# Reshaping a minibinder against a CoA-binding domain

A phenylalanine near the end of a short helical stretch marks the binding site on this target, a CoA-binding domain-containing protein from Thermoplasmatales archaeon I-plasma. Around it lie a second phenylalanine, several polar helix residues, and hydrophobic side chains from strands and loops.

Target sequence: MSILVNENTRILVQGITGHQGSFNAIQMQKFGSKVVAGTSPGKGGTEVSGIPVYNTVRDALVEKPNATFISVAAPYVLDAAKEAMYSGIDLIYILTEKVPYQDTMKIVSLANKLGKKVLGPNGPGATSPVLLQAWDNA

Starting binder, 83 residues: SSRKRQIKQGIQIILLIYVQREDPDDLTEVMEALADFFREQGINAYIDKDGNLVVILPDGEEVVVTREEIKRYFEDIRRGLNQ

Folding the sequences together gives this model.
């Protein structure tokens, strides 16, 4: 159950000011999850549904997130995942559809190298080895 | 309980992902997919005769999430997507 959101999970939303990013953040708040920060370049200092927005993941670390939900457009997902992992985020949830397969493989490769857990993207399905690996490391 | 709430939040998060990738027209398909997800993780889970999701935790505690609860979660997410 370590891949499930729990009472110790502090959620960052990357792409929070986009339509899907704000939707996902608000839905997770409705679920009772702790959404502590969001990022969108150039939007630092704003808010979405009471959630503080930062320009970068590194800036958002003041809110002590330990998981990110990535809702940036598909061409930017690889860079967003790298940013989160190199900033010390341990759990990477990718909500964006149609991420290119090669980008998915690079994300998985980097996550394995850094000991991070990834759920998604919409590549080889929800039961991919990455999903199962994240569950087993609980 | 805290554990029941944690399971329900986890189901909502999985539904958030699943609904955006898959647009099922049948709640029964959604329920079976949730049970399959738990079973693939080695967690005993099934759909009971009333159509509810039952998750059996390692200590034997049963967490029941009703078909109506899951229907509500699913419909709320879908309505938000269409706005």
């Amino acid at each position: 159950m370590s891949i499930l959101v729990n009472e110790n999970t502090r959620i960052l939303v990357q792409g929070i000011t986009g339509h899907q990013g704000s939707f996902n953040a608000i839905q997770m708040q409705k679920f009772g999850s702790k959404v502590v920060a969001g990022t969108s370049p150039g939007k630092g200092g704003t808010e979405v549904s009471g959630i503080p927005v930062y320009n970068t993941v590194r800036d958002a670390l003041v809110e002590k997130p330990n998981a990110t939900f990535i809702s940036v457009a598909a061409p930017y997902v690889l860079d967003a995942a790298k940013e989160a992992m190199y900033s010390g985020i341990d759990l990477i949830y990718i909500l964006t559809e149609k991420v290119p397969y090669q980008d998915t493989m690079k994300i998985v490769s980097l996550a394995n190298k850094l000991g991070k857990k990834v759920l998604g993207p919409n590549g080889p399905g929800a039961t991919s080895p990455v999903l199962l690996q994240a569950w087993d490391n609980a | 309980s805290s554990r029941k709430r944690q399971i329900k939040q986890g189901i909502q998060i999985i539904l958030l992902i699943y609904v955006q990738r898959e647009d099922p027209d049948d709640l029964t398909e959604v329920m079976e997919a949730l049970a399959d997800f738990f079973r693939e993780q080695g967690i005993n889970a099934y759909i009971d005769k009333d159509g509810n999701l039952v998750v059996i935790l390692p200590d034997g505690e049963e967490v029941v999430v009703t078909r109506e609860e899951i229907k509500r979660y699913f419909e709320d997410i879908r309505r938000g997507l269409n706005q």

All structures here were modeled rather than measured, so every effect on binding should be read as a prediction.

The binder's first helix lay across the site, with Gln12, Ile13 and Leu16 against target Phe31, and binder Gln20 hydrogen-bonded to target Asn24. Its second helix reached target Leu132 and Trp135, while Ile77 and Leu81 in its third helix met target Phe23. Each design added one or more replacements to the best design so far and was compared with it.

## Design 1: Ile77→Leu

The binder replacement Ile77→Leu was predicted to be neutral. Isoleucine had touched target Phe23 and Phe31, whereas leucine kept Phe31 and exchanged Phe23 for Gln27. Elsewhere, binder Glu22 gained a salt bridge to target Lys98 and binder Arg21 lost a hydrogen bond, so gains and losses may have balanced. The starting design was retained.

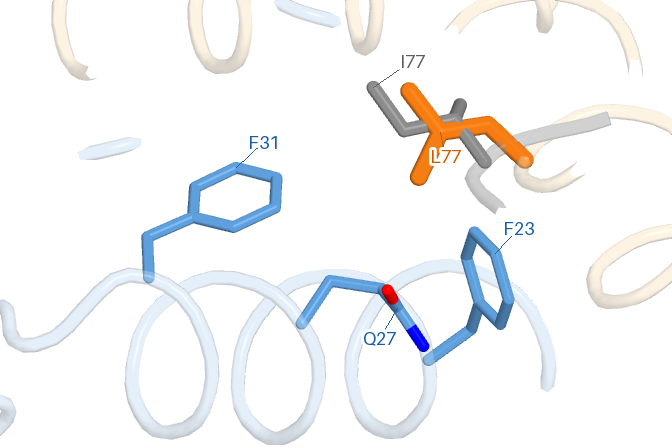
Ile77→Leu beside target Phe23, Gln27 and Phe31, with the old side chain gray, the new one orange and target residues blue. Here and below, any dashes link polar atoms that lie close in one sampled model; only those that persist from model to model count as bonds in the text.

## Design 2: Gln12→Ile, Ile43→Ser and Leu81→Val

Together, Gln12→Ile, Ile43→Ser and Leu81→Val were expected to reduce affinity, and they were discarded. The original residues had contacted target Phe31, Trp135 and Phe23, respectively. No reliable binding arrangement emerged afterward. Disturbing these separate aromatic contacts at once may have been too costly, but no single replacement could be blamed.

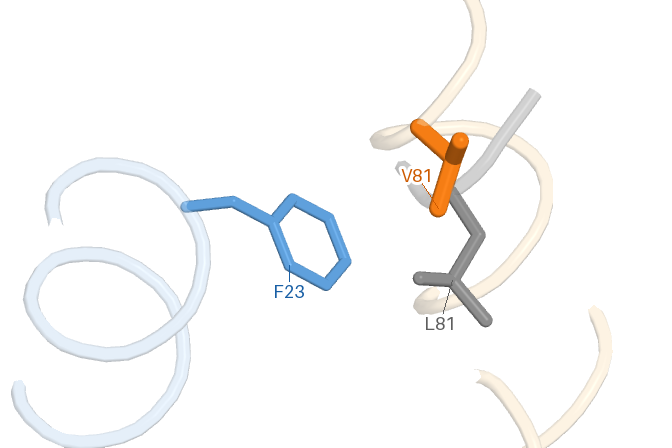
Leu81→Val beside target Phe23.

## Design 3: Gln20→Glu and Leu81→Gly

Pairing Gln20→Glu with Leu81→Gly was predicted to weaken binding greatly, and neither was kept. The binder could not be placed with confidence. Glutamate lacks the hydrogen-bond donor of glutamine, which had bonded to target Asn24. Glycine offers no side chain to target Phe23 and tends to destabilize helices. Either could have contributed.

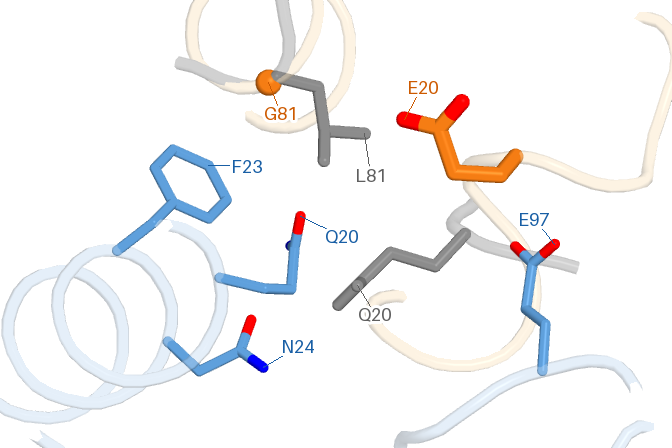
Gln20→Glu and Leu81→Gly with target Gln20, Phe23, Asn24 and Glu97.

## Design 4: Gln41→Asn and Gly80→Glu

The combination of Gln41→Asn and Gly80→Glu was predicted to be beneficial. In the third helix, glycine had only grazed target Phe23. Glutamate lay against that ring, hydrogen-bonded to target Gln27 and formed a salt bridge with target Lys30, a natural partner for an acid. In the second helix, the shorter Asn41 met target Ile3 instead of Leu132 and Trp135, and binder Phe38 gained target Leu4. Their separate contributions were unresolved, and both were carried forward.

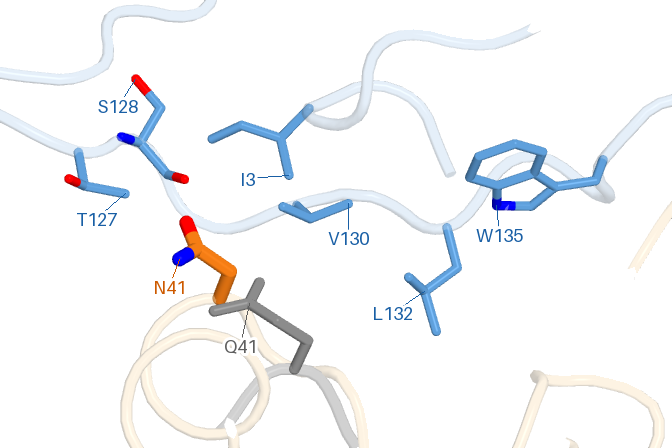
Gln41→Asn among target Ile3, Val130, Leu132 and Trp135.

## Design 5: Gln12→Arg, Leu57→Ala and Glu80→Gln

Binding was predicted to weaken with Gln12→Arg, Leu57→Ala and Glu80→Gln. Arg12 still touched target Phe31, and position 57, on a binder strand, remained marginal to the interface. Uncharged Gln80 stayed against target Phe23 and Gln27 but lost both the hydrogen bond and the salt bridge to Lys30. That loss was a plausible cause, though not an isolated one. Design 4 remained the best design so far.

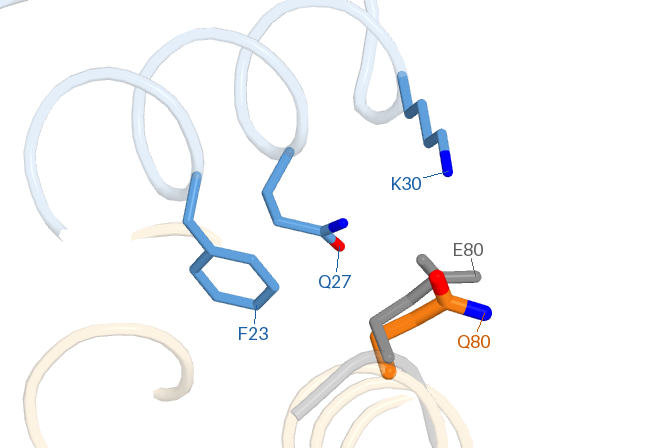
Glu80→Gln facing target Phe23, Gln27 and Lys30.

## Design 6: Leu16→Phe

On its own, Leu16→Phe was predicted to be strongly deleterious. Leucine, in the first helix, had fitted against target Asn24, Gln27 and Phe31, but phenylalanine yielded no dependable model of the complex. The larger, rigid ring probably could not fit so close to the target helix. Leucine stayed.

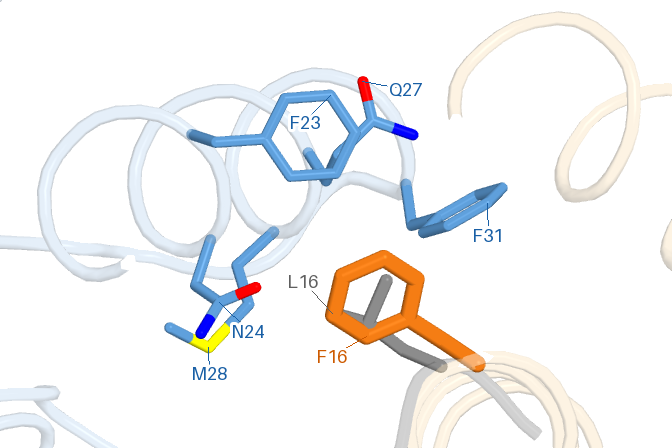
Leu16→Phe near target Phe23, Asn24, Gln27, Met28 and Phe31.

## Design 7: Gly10→Asn

The single replacement Gly10→Asn was expected to enhance affinity greatly. Glycine, early in the first helix, had scarcely reached target Leu4 and Val5. Asparagine rested against both and hydrogen-bonded to the backbone of Val5. Loops often leave backbone groups available for bonding, and a short amide apparently suited this one while filling the space beside it. Binder Ile43 also gained target Leu4, although binder Ile13 lost target Met28. This became the best design so far.

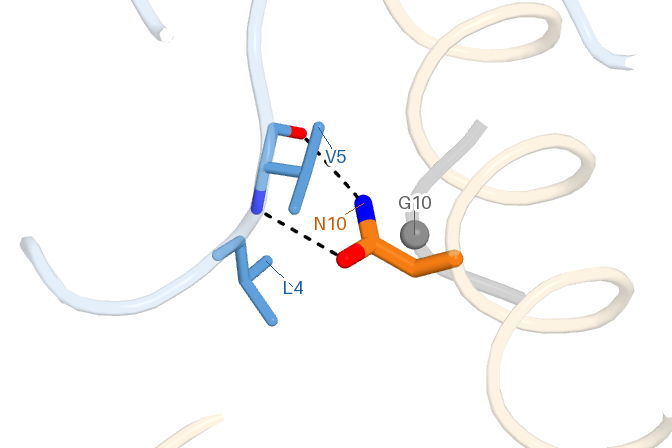
Gly10→Asn beside target Leu4 and Val5.

## Design 8: Gln6→Leu

Gln6→Leu was predicted to leave binding essentially unchanged. Both side chains lay against target Asn6 near the start of the binder's first helix, suggesting that this contact depended little on polarity. The replacement was not adopted here.

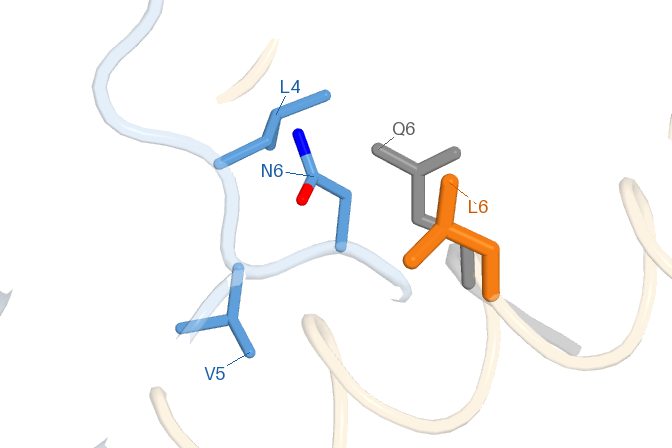
Gln6→Leu near target Leu4, Val5 and Asn6.

## Design 9: Ile77→Leu

Introduced into design 7, Ile77→Leu was predicted to be deleterious. Leucine again traded target Phe23 for Gln27, and binder Glu22 again paired with target Lys98. This time, however, binder Leu16 lost target Asn24 and binder Gln20 lost target Phe23, which may have tipped the balance. A replacement tolerated in one background need not be tolerated in another, and isoleucine was retained.

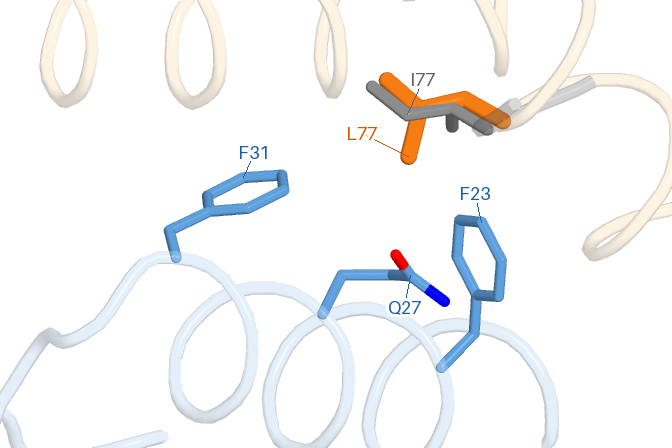
Ile77→Leu with target Phe23, Gln27 and Phe31.

## Design 10: Gln20→Met and Asn41→Gln

Affinity was expected to fall with Gln20→Met and Asn41→Gln, so both were set aside. Gln41 kept the contact with target Ile3. Met20 touched target Gln20 and Phe23 but gave up the hydrogen bond to Asn24. The binder shifted, and its Leu16 lost target Phe23 and Asn24. The missing hydrogen bond may have helped hold the first helix in place.

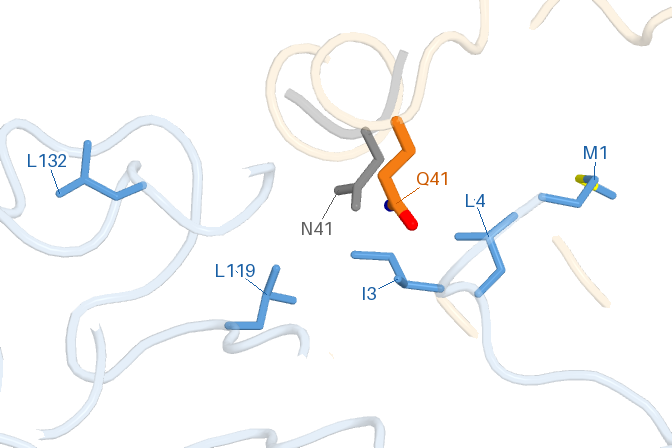
Asn41→Gln among target Ile3, Leu4, Leu119 and Leu132.

## Design 11: Arg5→Lys and Glu40→Ser

The pair Arg5→Lys and Glu40→Ser was predicted to be neutral. Position 5 made no lasting contact with either residue. In the second helix, Ser40 touched target Val130, where glutamate had found no stable partner, but binder Leu16 lost target Phe23. Design 7 was retained.

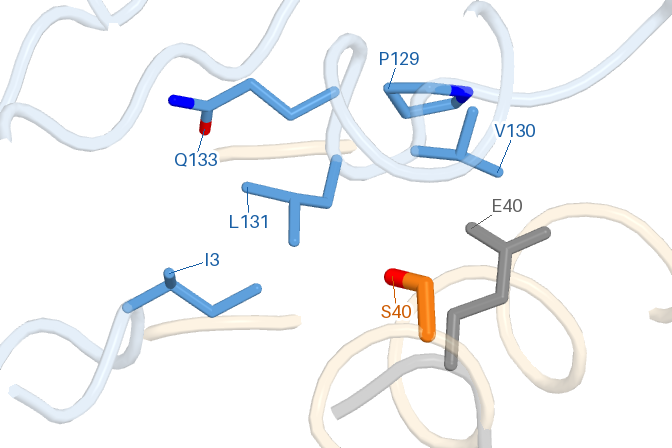
Glu40→Ser near target Pro129, Val130 and Leu131.

## Design 12: Ile17→Met, Arg72→Lys and Ile77→Leu

Combining Ile17→Met, Arg72→Lys and Ile77→Leu was predicted to weaken binding, and none was kept. The longer Met17 added target Tyr93 and Leu119 to the existing Leu95 contact, while position 72 stayed off the interface. Leu77 once more left target Phe23. Because that replacement alone had been unfavorable in this background, the result said little about methionine.

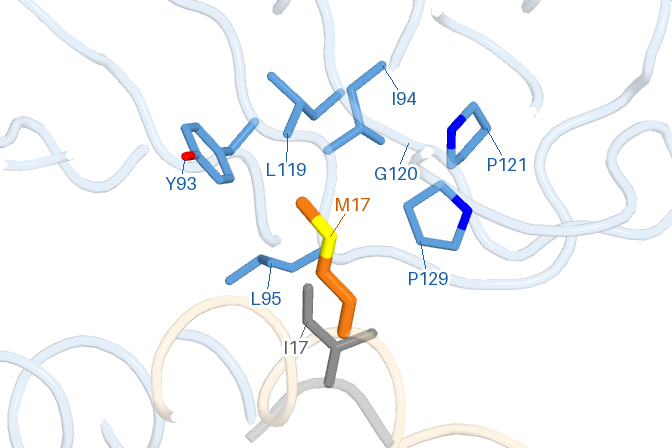
Ile17→Met among target Tyr93, Leu95, Leu119 and Pro121.

## Design 13: Ile13→Met and Gln20→Ile

Ile13→Met with Gln20→Ile was expected to reduce affinity. Met13 kept target Val5, Phe31 and Phe69 and added Met28. Ile20 touched target Gln20 but lost Phe23 and the hydrogen bond to Asn24. As in design 10, a nonpolar residue at position 20 accompanied a shift of the binder, although methionine might also have contributed. Both were discarded.

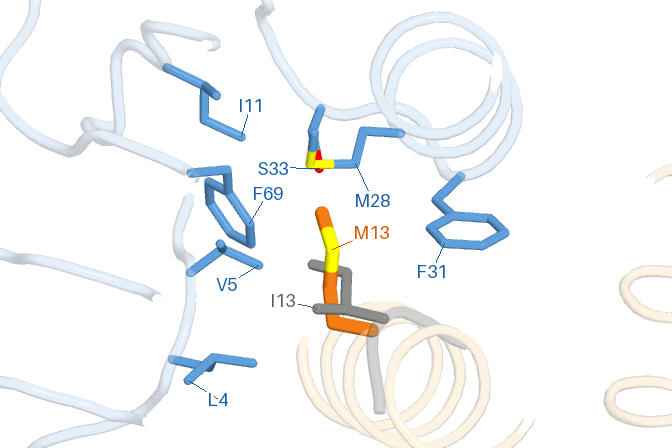
Ile13→Met among target Val5, Met28, Phe31 and Phe69.

## Design 14: Gln12→Met

For Gln12→Met alone, the predicted effect was strongly deleterious. Methionine touched target Phe31 just as glutamine had, yet the binder moved to a different position. The contacts did not explain so large a penalty. Glutamine stayed, a reminder that an aromatic neighbor does not always call for a more hydrophobic residue.

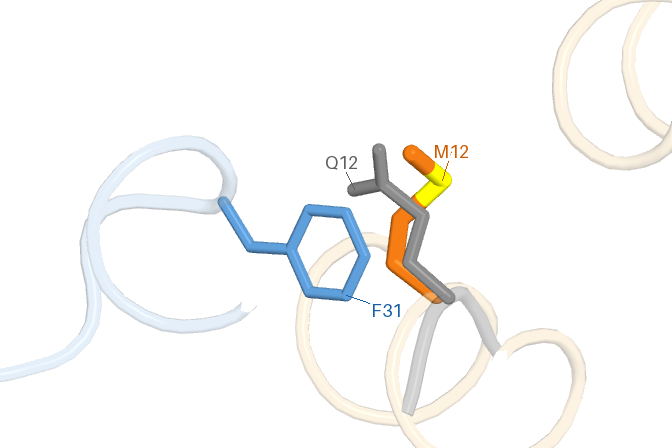
Gln12→Met beside target Phe31.

## Design 15: Glu40→Asn

No appreciable change in affinity was expected from Glu40→Asn. Asparagine only brushed target Val130 and Ala134, probably too lightly to matter. Binder Arg21 gained a hydrogen bond to the backbone of target Thr127, without evident benefit. Design 7 remained the best design so far.

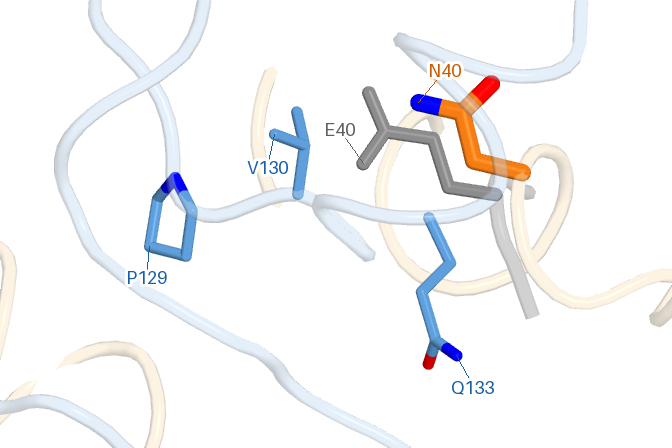
Glu40→Asn near target Pro129, Val130 and Gln133.

## Design 16: Gln6→Leu, Glu40→Ser and Leu81→Tyr

Together, Gln6→Leu, Glu40→Ser and Leu81→Tyr were predicted to strengthen binding, and all three were carried forward. Leu6 stayed against target Asn6. Ser40 touched target Val130 and now hydrogen-bonded to the backbone of Leu131. Tyr81 kept leucine's contact with target Phe23, reached His19 and hydrogen-bonded to target Gln20.

A ring tipped with a hydroxyl suits such a mixed aromatic and polar patch. The neutral results of designs 8 and 11 pointed toward tyrosine as the cause, but it was never tested alone, and serine's new bond may have helped.

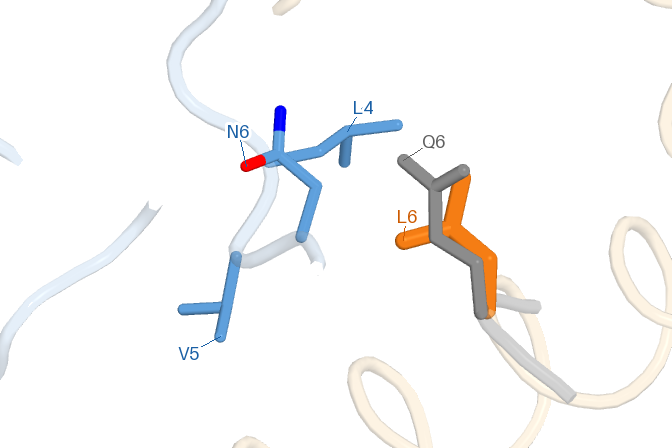
Gln6→Leu alongside target Leu4, Val5 and Asn6.

## Design 17: Glu68→Asp and Tyr73→Met

Glu68→Asp and Tyr73→Met were jointly predicted to be neutral. Neither of these third-helix positions engaged the target consistently before or after, which probably explained the tolerance. Design 16 was retained.

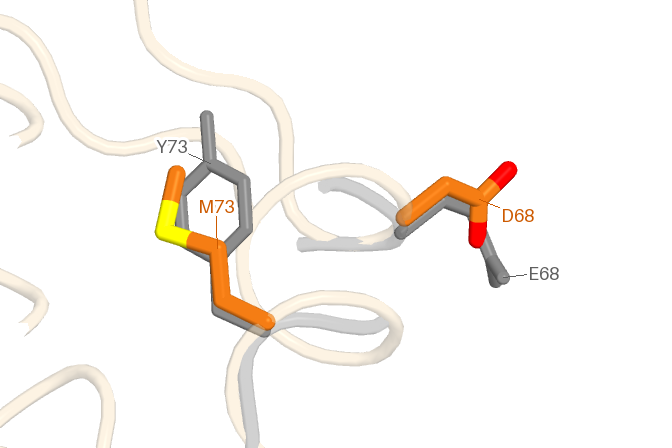
Glu68→Asp and Tyr73→Met, with no target residue close enough to be drawn.

## Design 18: Ser40→Leu and Glu80→Gly

The replacements Ser40→Leu and Glu80→Gly were expected to reduce affinity. Leu40 reached target Leu132 but gave up Val130 and the bond to the Leu131 backbone. Gly80 lost the hydrogen bond to target Gln27 and the salt bridge with Lys30. Polar anchors thus disappeared from separate helices, and either loss could have mattered. Neither replacement was kept.

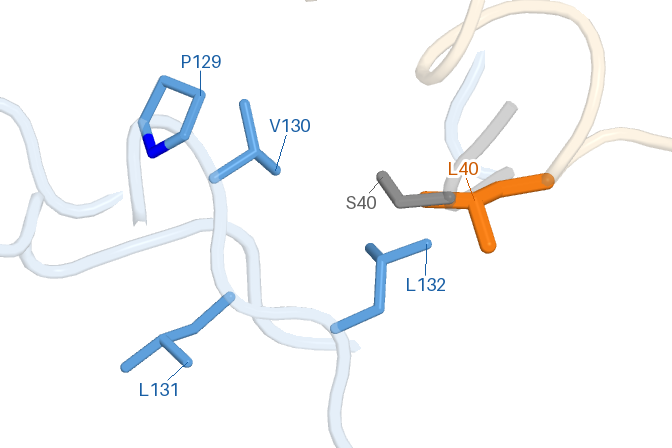
Ser40→Leu near target Pro129, Val130, Leu131 and Leu132.

## The final design and what the target favors

Design 16 was the best overall, with a confidently modeled interface and far stronger predicted binding than the start. It carried Gln6→Leu, Gly10→Asn, Glu40→Ser, Gln41→Asn, Gly80→Glu and Leu81→Tyr.

Final sequence: SSRKRLIKQNIQIILLIYVQREDPDDLTEVMEALADFFRSNGINAYIDKDGNLVVILPDGEEVVVTREEIKRYFEDIRREYNQ

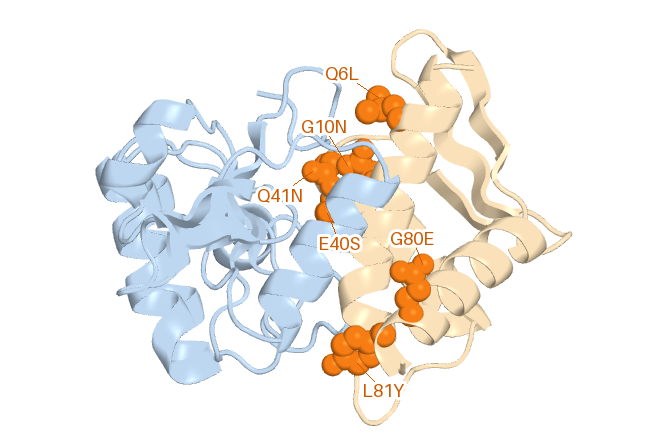
The final complex, with the target pale blue, the binder pale orange and the replaced side chains as orange spheres.

The predictions favored an aliphatic center surrounded by well-placed polar groups. Binder Ile13, Leu16 and Ile77 gathered around target Phe31, while binder Ile17 met target Leu95 and binder Phe37, Phe38 and Ile43 covered target Leu4.

Among the polar groups, the clearest preference was for asparagine at binder position 10, bonded to the backbone of target Val5. Evidence from combined replacements also favored glutamine at 20 for target Asn24, an acid at 80 for target Gln27 and Lys30, and tyrosine at 81 for target His19, Gln20 and Phe23. Ser40 and Asn41 fitted the target's loops, though their individual value was uncertain.

The predictions argued against phenylalanine at binder position 16, methionine in place of Gln12 and, in the improved background, leucine at 77. More tentatively, they discouraged shrinking residue 81, removing the charge at 80, or exchanging the hydrogen-bonding amide at 20 for a hydrophobic side chain.